The target was a GAF domain-containing protein from a Vulcanimicrobiota bacterium, and the sequence used may represent just one domain of it. The binding site lay mostly on loops, with small contributions from helix and strand.

Target sequence: MSNAVMRALAQAVDTEAPREERARAAAAIVRDARSYRWVGIYDVGDEEIVAIGHSGATPPMHERFAVEHGLSGEAVRTRATVVASTGSEAIVPILGAESAIVIGTLDVENDRIDAFTGDDLAFLEECAAVLRPLYD

Starting binder, a 68-residue minibinder: MMSKKQKVLRDLFRFLAWFAEFEDKDNIKELYEKFKKYGIDLSKEEIKKIIKDPELREKLKKKYLKKQ

Here is the predicted structure of the unmutated complex.
């Protein structure tokens, strides 16, 4: 159980700071917890997915793209975590607590193939649940 | 600040907007059941029409979602 990480994450999303600042802080906490290469947090709107904060050396490759696009679109349609065929990227849906509909995504990248164990995915799915207040 | 009902309705209107290809009866059934649960009585046929009509979708969003 990563109780200390989840407490830090909950505290980061529950501040008076602007949403994007809270998202950047949350992304950094997730990234640092397991030394992931890059973490991004996205808002899922009616037609587009839009980056709201990240942690890592580079900005998101696409800050704004269509909801149906790529691995993110698959996560939205299936409401389940999608891992790239290389195993170097995981996209974890953030679900509305009452609706069970995707409201955001947690996108995590690593440097190596097959980088995400079942324990990593469980950890990231727990993180995704804690991130919900970013969408209030 | 949105109430729990308002958050669910926001999410349902997003869901409705995403599935423009609604030959998937499971998605139509879910929308029908959840809208009804939260006080919006739309038939499955009405839902199919709304999915295909962005202007009607926006009109219904404005009717049921309060501005902040």
């Amino acid at each position: 159980m990563s109780n200390a990480v989840m407490r830090a994450l909950a505290q980061a999303v529950d501040t008076e700071a602007p949403r994007e600042e809270r998202a950047r802080a949350a992304a950094a906490i997730v990234r640092d917890a397991r030394s992931y290469r890059w973490v991004g947090i996205y808002d899922v709107g009616d037609e587009e997915i839009v980056a709201i904060g990240h942690s890592g050396a580079t900005p998101p490759m696409h800050e704004r793209f269509a909801v149906e696009h790529g691995l993110s679109g698959e996560a939205v349609r299936t409401r389940a975590t999608v891992v790239a065929s290389t195993g170097s990227e995981a996209i974890v849906p953030i679900l509305g607590a009452e609706s069970a509909i995707v409201i955001g995504t947690l996108d995590v990248e690593n440097d190596r193939i097959d980088a995400f164990t079942g324990d990593d995915l469980a950890f990231l799915e727990e993180c995704a649940a804690v991130l919900r207040p970013l969408y209030d | 600040m949105m109430s729990k009902k308002q958050k669910v309705l926001r999410d349902l209107f997003r869901f409705l907007a995403w599935f423009a290809e609604f030959e998937d009866k499971d998605n139509i059934k879910e929308l029908y059941e959840k809208f009804k649960k939260y006080g919006i009585d739309l038939s499955k046929e009405e839902i199919k029409k709304i999915i295909k009509d962005p202007e009607l979708r926006e009109k219904l969003k404005k009717k049921y979602l309060k501005k902040q």

The site combined a hydrophobic patch (V44, V67, V76, I101, V102 and I103) with acidic residues (D46, E47, E68, E98 and D136) and the basic R77 and R79. The binder met it mainly through its first helix, with further contacts from its second and fourth. Each step mutated the template, meaning the best design so far. Every structure, gain, loss and neutral result here was computed, not measured.

The first step combined L12H and R14Y, following which predicted binding to the target was greatly reduced. Both positions sat in the binder's first helix, where L12 had grazed target I101, and R14 had rested on target G45 and hydrogen-bonded to the backbone of V44. The variant could not be placed reliably on the target, so its contacts were unknown. Tyrosine may have been a poor substitute for arginine's flexible hydrogen-bond donor, but the more polar histidine could also have been responsible.

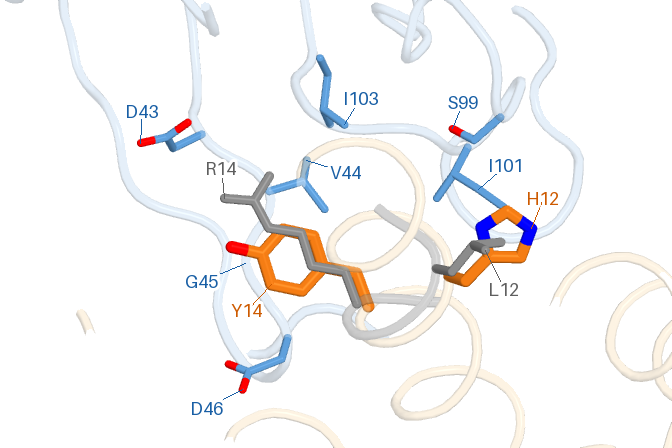
Binder mutations R14Y and L12H, with old side chains in gray, new ones in orange and target residues, including V44, G45 and I101, in blue. Dashes in these pictures mark polar contacts in a single prediction; the text follows the consensus of the predictions, so the two can differ.

The likely effect of the next mutation, W18L, was weaker predicted binding. From the first helix, W18 had spread across target V44, D46, V67, V76, I101 and V102, with hydrogen bonds to the backbone of G45 and D46. No dependable arrangement emerged for the variant. Leucine is smaller than tryptophan and has no side-chain donor, which suggested that being hydrophobic was not enough here.

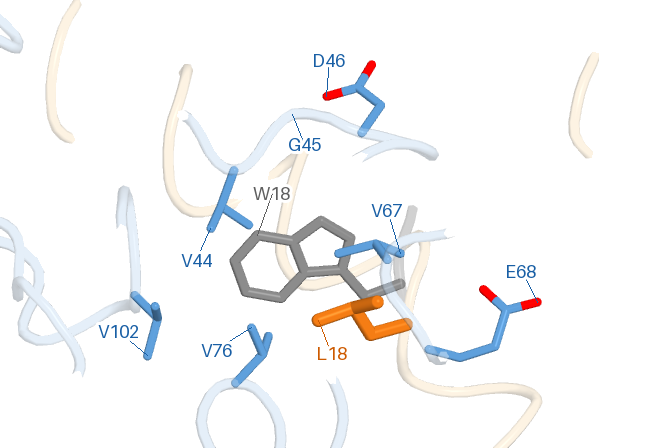
W18L among target residues including V44, D46, V67, V76 and V102.

Relative to the template, D11K with F15I seemed to strongly disfavor complex formation in the model. In the first helix, D11 had hydrogen-bonded to target S99, and both D11 and F15 had leaned against target I101. The variant's position was uncertain. Reversing the charge at 11 and removing the aromatic ring at 15 could each have spoiled the fit to this loop.

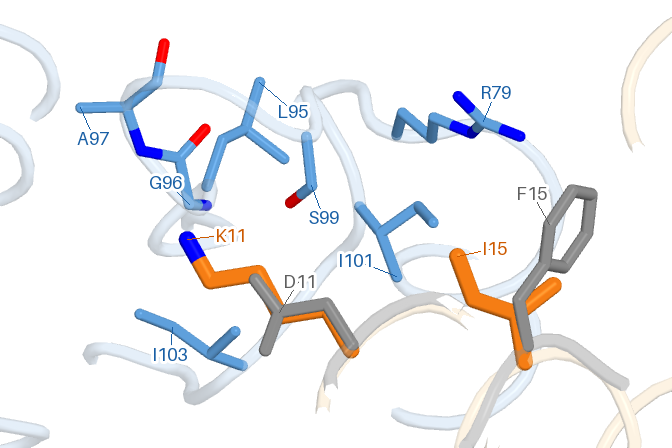
D11K and F15I near target S99, I101 and I103, with the variant laid onto the earlier design's pose.

My read on D26E with K59E was a probable gain in predicted affinity. Neither binder position, 26 in a loop or 59 in the fourth helix, touched the target consistently before or after. Elsewhere, binder F22 reached target V67, and binder E58 no longer sat near the similarly charged target D46, although binder E21 came close to target E47. Any benefit was presumably indirect and could not be assigned to either mutation. Both were carried forward in the new template.

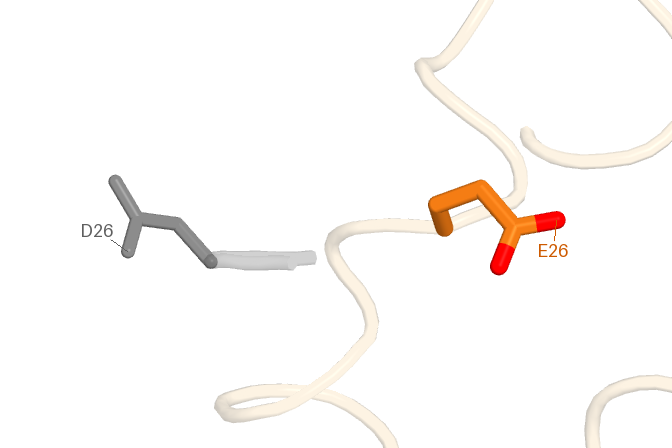
D26E, with the old binder laid onto the new pose and no target residue close enough to be drawn.

Following E21L, modelled binding was greatly enhanced. The glutamate, in the first helix, had held a negative charge beside target E47. Leucine instead lay against that residue, and binder F22 gained contact with target V76. Removing repulsion while adding nonpolar contact plausibly explained the gain, since even a glutamate offers a carbon stem for a neighbor to rest on. E21L joined the template.

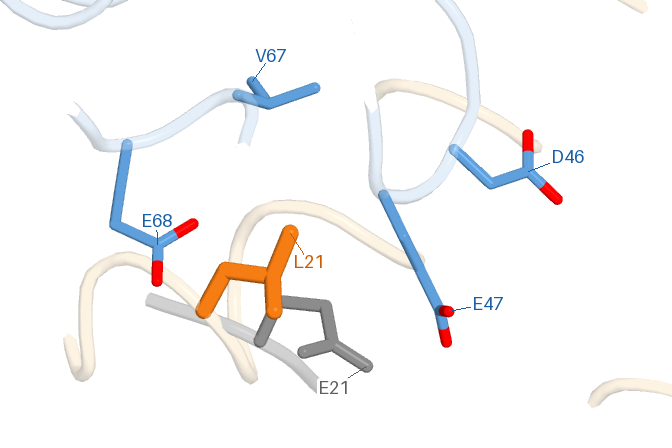
E21L beside target D46, E47, V67 and E68.

The likely effect of E30L with Y38F was much weaker computed binding. In the binder's second helix, E30 had formed a salt bridge with target R79, while Y38 had only brushed target E98. The model found no convincing placement for the variant. Leucine cannot make a salt bridge, which made it the more obvious suspect, though the loss of the tyrosine hydroxyl was not tested separately.

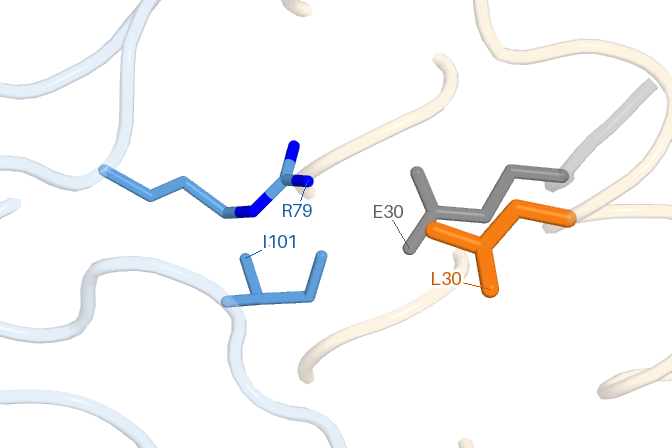
E30L with target R79 and I101.

Compared with the template, F15M with K34Y was predicted to strongly disfavor the complex. Binder F15 had contacted target I101. K34, in the second helix, had hydrogen-bonded to the backbone of target S99 despite lying near the positive R79. Tyrosine would remove that repulsion, yet the variant had no well-defined binding mode. The lysine's hydrogen bond, the phenylalanine's ring or both may have been worth more than the relief.

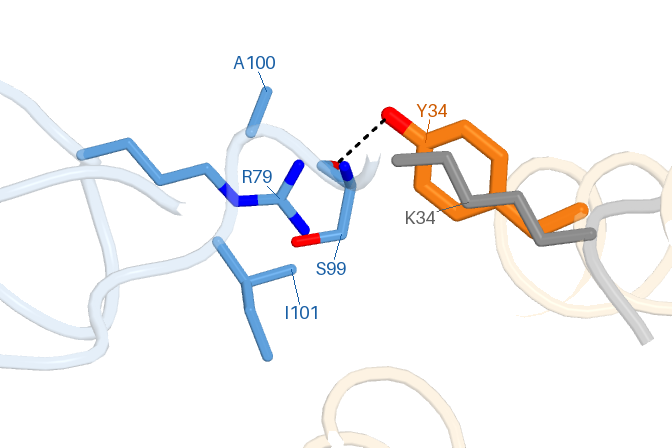
K34Y near target R79, S99, A100 and I101.

I read R14E with E30K as probably a large loss in predicted affinity. Binder R14 had lain against target G45, and binder E30 had paired with target R79. The new contacts could not be established, but in the old arrangement these reversals would put an acid near target D46 and a base near R79, so repulsion was plausible at both places.

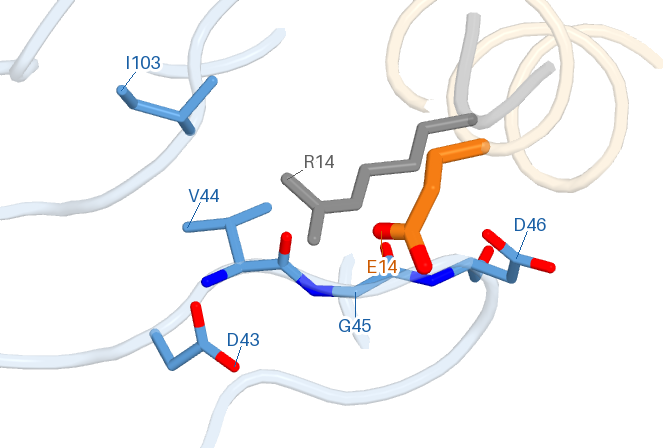
R14E near target D43, G45 and D46, with the variant laid onto the earlier design's pose.

Following D24N, predicted binding was reduced. The mutation removed a negative charge from a binder loop while keeping nearly the same shape. Neither side chain made a lasting contact with the target, so the interface did not explain the loss.

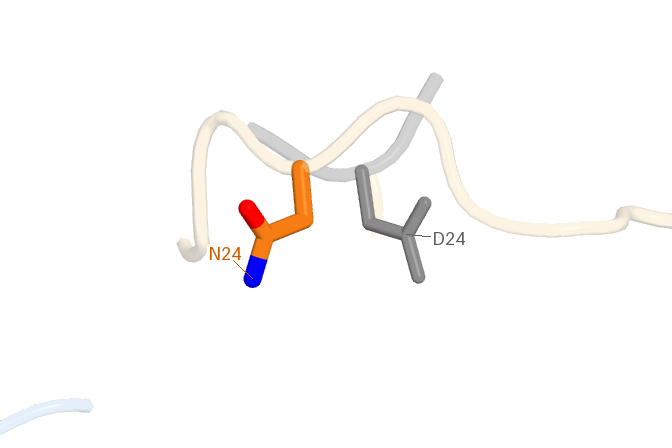
D24N, with no target residue near enough to be drawn.

With K7I and L21I together, modelled binding was likely neither stronger nor weaker. Both sat in the first helix. I7 still touched target D136 but gave up the lysine's salt bridge, while I21 kept contact with target E47 and also reached V67 and E68. Binder K4 lost its contact with target E98. The effects may have cancelled, or each may have been small. The template kept K7 and L21.

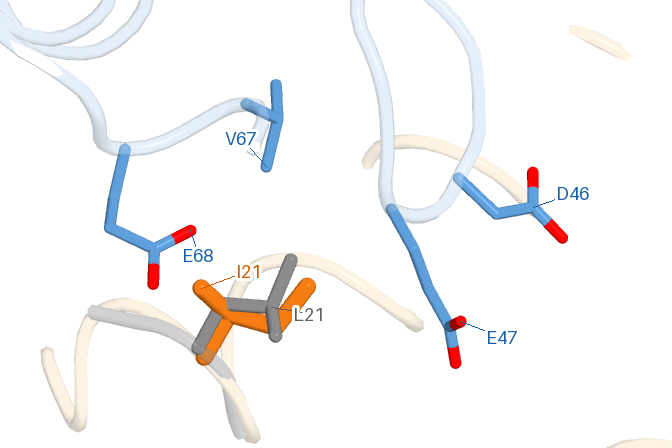
L21I alongside target D46, E47, V67 and E68.

Relative to the template, D11Y with K34A appeared to strongly disfavor the computed complex. Both original binder residues had hydrogen-bonded to target S99, with K34 addressing its backbone, and D11 had also contacted I101. The variant's placement was unresolved. A bulky ring at 11 and a mere methyl group at 34 may have undone the polar attachments to this loop, though their separate costs were unknown.

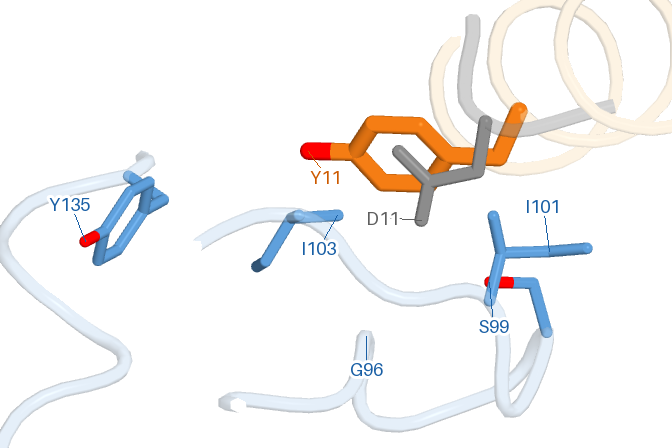
D11Y among target residues including S99, I101 and Y135.

My read on W18K with K61V was a probable steep drop in expected affinity. Binder W18 had covered much of the hydrophobic patch, and K61, in the fourth helix, had formed a salt bridge with target D46. No trustworthy complex was obtained. Lysine at 18 would bring a charge onto a largely nonpolar surface, and valine at 61 could not pair with an acid, so both were plausible causes.

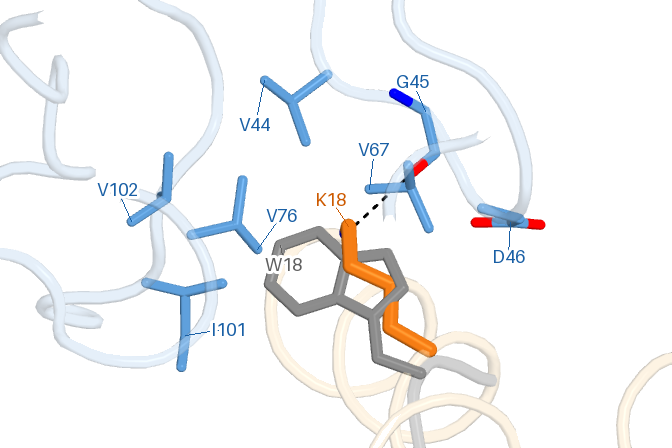
W18K with target residues including V44, D46, V67, V76 and I101.

Following R10K and K49E, predicted binding was enhanced. In the first helix, R10 had hydrogen-bonded to the backbone of target Y135, whereas K10 made no persistent contact. Position 49, in the third helix, had none in either form. However, binder R14 now met target I103 and hydrogen-bonded to the backbone of V102. That closer fit may have outweighed the lost bond, although which mutation brought it about was unclear. Both entered the template.

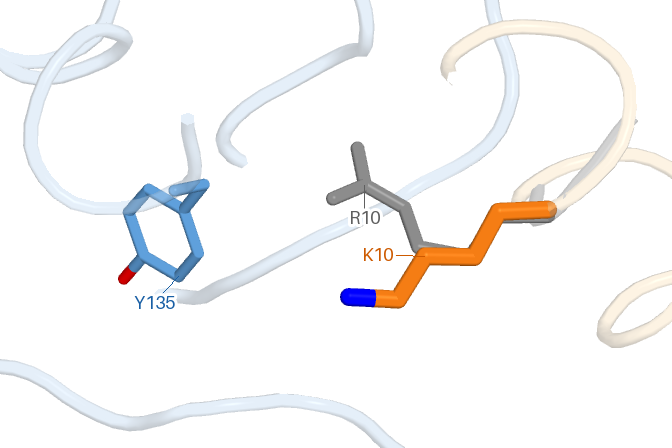
R10K beside target Y135.

The likely effect of R14N with L21K was weaker binding in the model. Binder R14 had touched target V44, G45 and I103 and bonded to the V102 backbone, but the shorter asparagine reached only G45 and D46. K21 contacted target E47, V67 and E68. Meanwhile, binder L12 settled against target I101, and binder F22 lost target V67. Whatever attraction the lysine found among the acids, it apparently did not make up for the lost contacts.

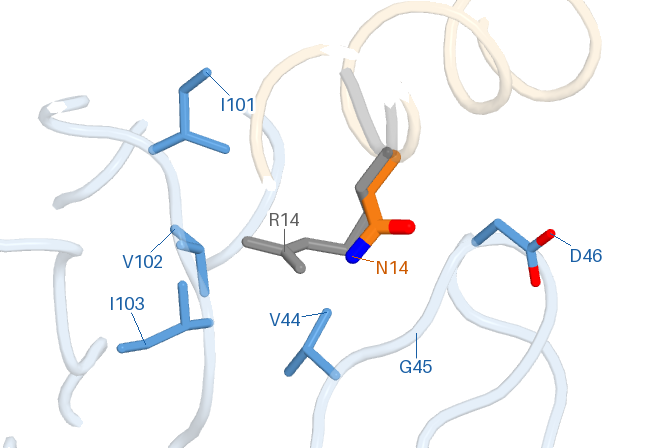
R14N near target residues including G45, D46, V102 and I103.

Against the same template, V8I with L21K seemed to strongly disfavor predicted complex formation. In the first helix, V8 had skimmed target E98 and S99, and the larger isoleucine pressed more fully against E98. K21 again added target V67 and E68 to the contact with E47, and the hydrogen bond from binder R14 moved from the backbone of target V102 to that of V44. L21K had now featured in two losses, which cast suspicion on it without isolating it. Touching more target residues did not by itself improve a design.

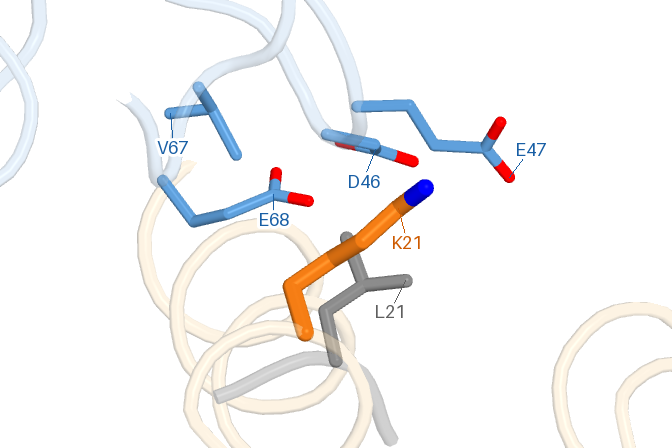
L21K with target D46, E47, V67 and E68.

I read K4R with L12A as probably a large loss in computed affinity. These first-helix residues had made only glancing contacts, K4 with target E98 and L12 with target I101, yet the variant could not be positioned with any certainty. Such light contacts did not explain the result. One possibility was that L12 helped support the binder's own fold.

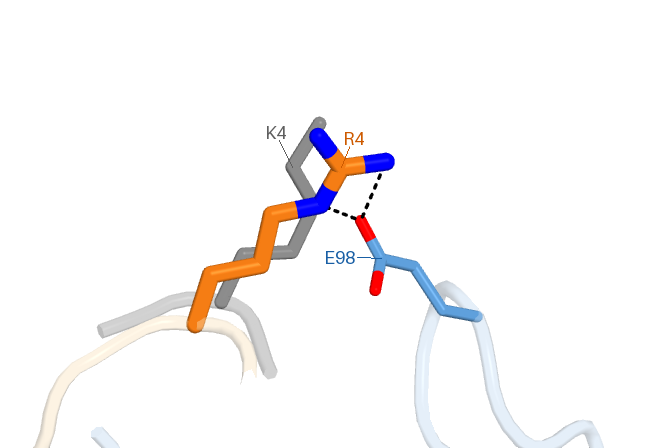
K4R next to target E98.

Following E30D, modelled binding was greatly reduced. Binder E30 had made the salt bridge to target R79, and the variant yielded no reliable bound structure. Aspartate keeps the charge but is one methylene shorter, so the result suggested that this pairing depended on reach and geometry.

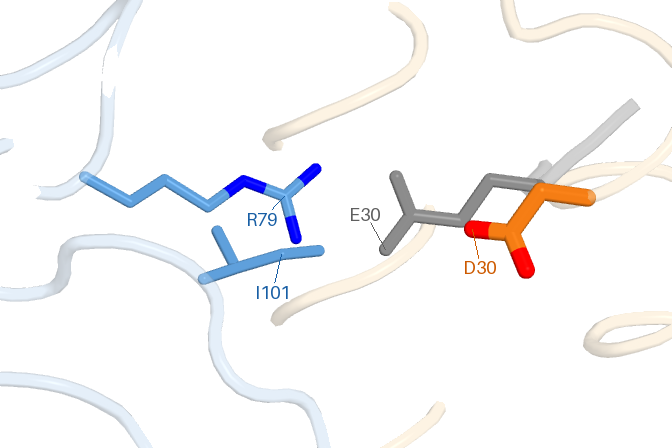
E30D near target R79 and I101.

The best design overall carried R10K, E21L, D26E, K49E and K59E. It was predicted to bind far better than the starting binder, and its interface was modelled with confidence.

Final binder: MMSKKQKVLKDLFRFLAWFALFEDKENIKELYEKFKKYGIDLSKEEIKEIIKDPELREELKKKYLKKQ

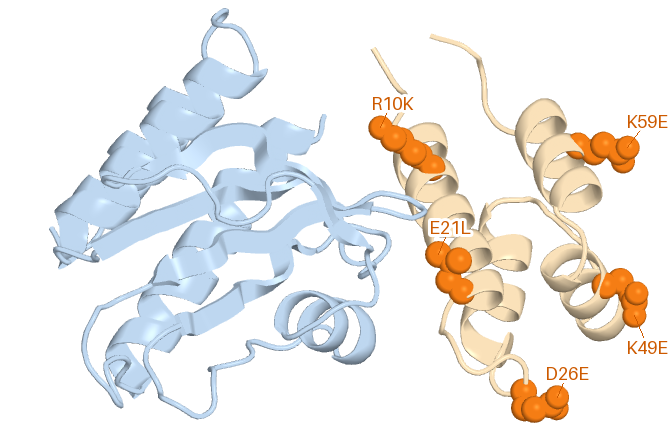
The whole final complex, with the target in pale blue, the binder in pale orange and side chains that differ from the start as orange spheres.

Taken together, the predictions favored a binder whose first helix laid a large aromatic residue, W18, across the target's hydrophobic patch. It was supported by binder F15 on target I101 and binder F22 on target V67, E68, V76 and R77. Beside target E47, they favored a nonpolar side chain at binder position 21: leucine clearly beat glutamate, and isoleucine appeared tolerable in a paired change.

Around that center, the favored binder kept a long, basic R14 reaching the target's V102 backbone, D11 and K34 hydrogen-bonding to target S99, and a full-length glutamate at 30 for target R79. Binder K7 and K61 added salt bridges to target D136 and D46, although the first was lost in one paired change at no net cost. The evidence was most direct for binder positions 18, 21 and 30, which were mutated alone. The predictions argued against shrinking W18, shortening E30 or putting an acid at 21 and, less directly, against charge reversals at 11, 14 and 30 or lysine at 21. They also favored keeping binder D24, and possibly L12, even though neither had much contact with the target.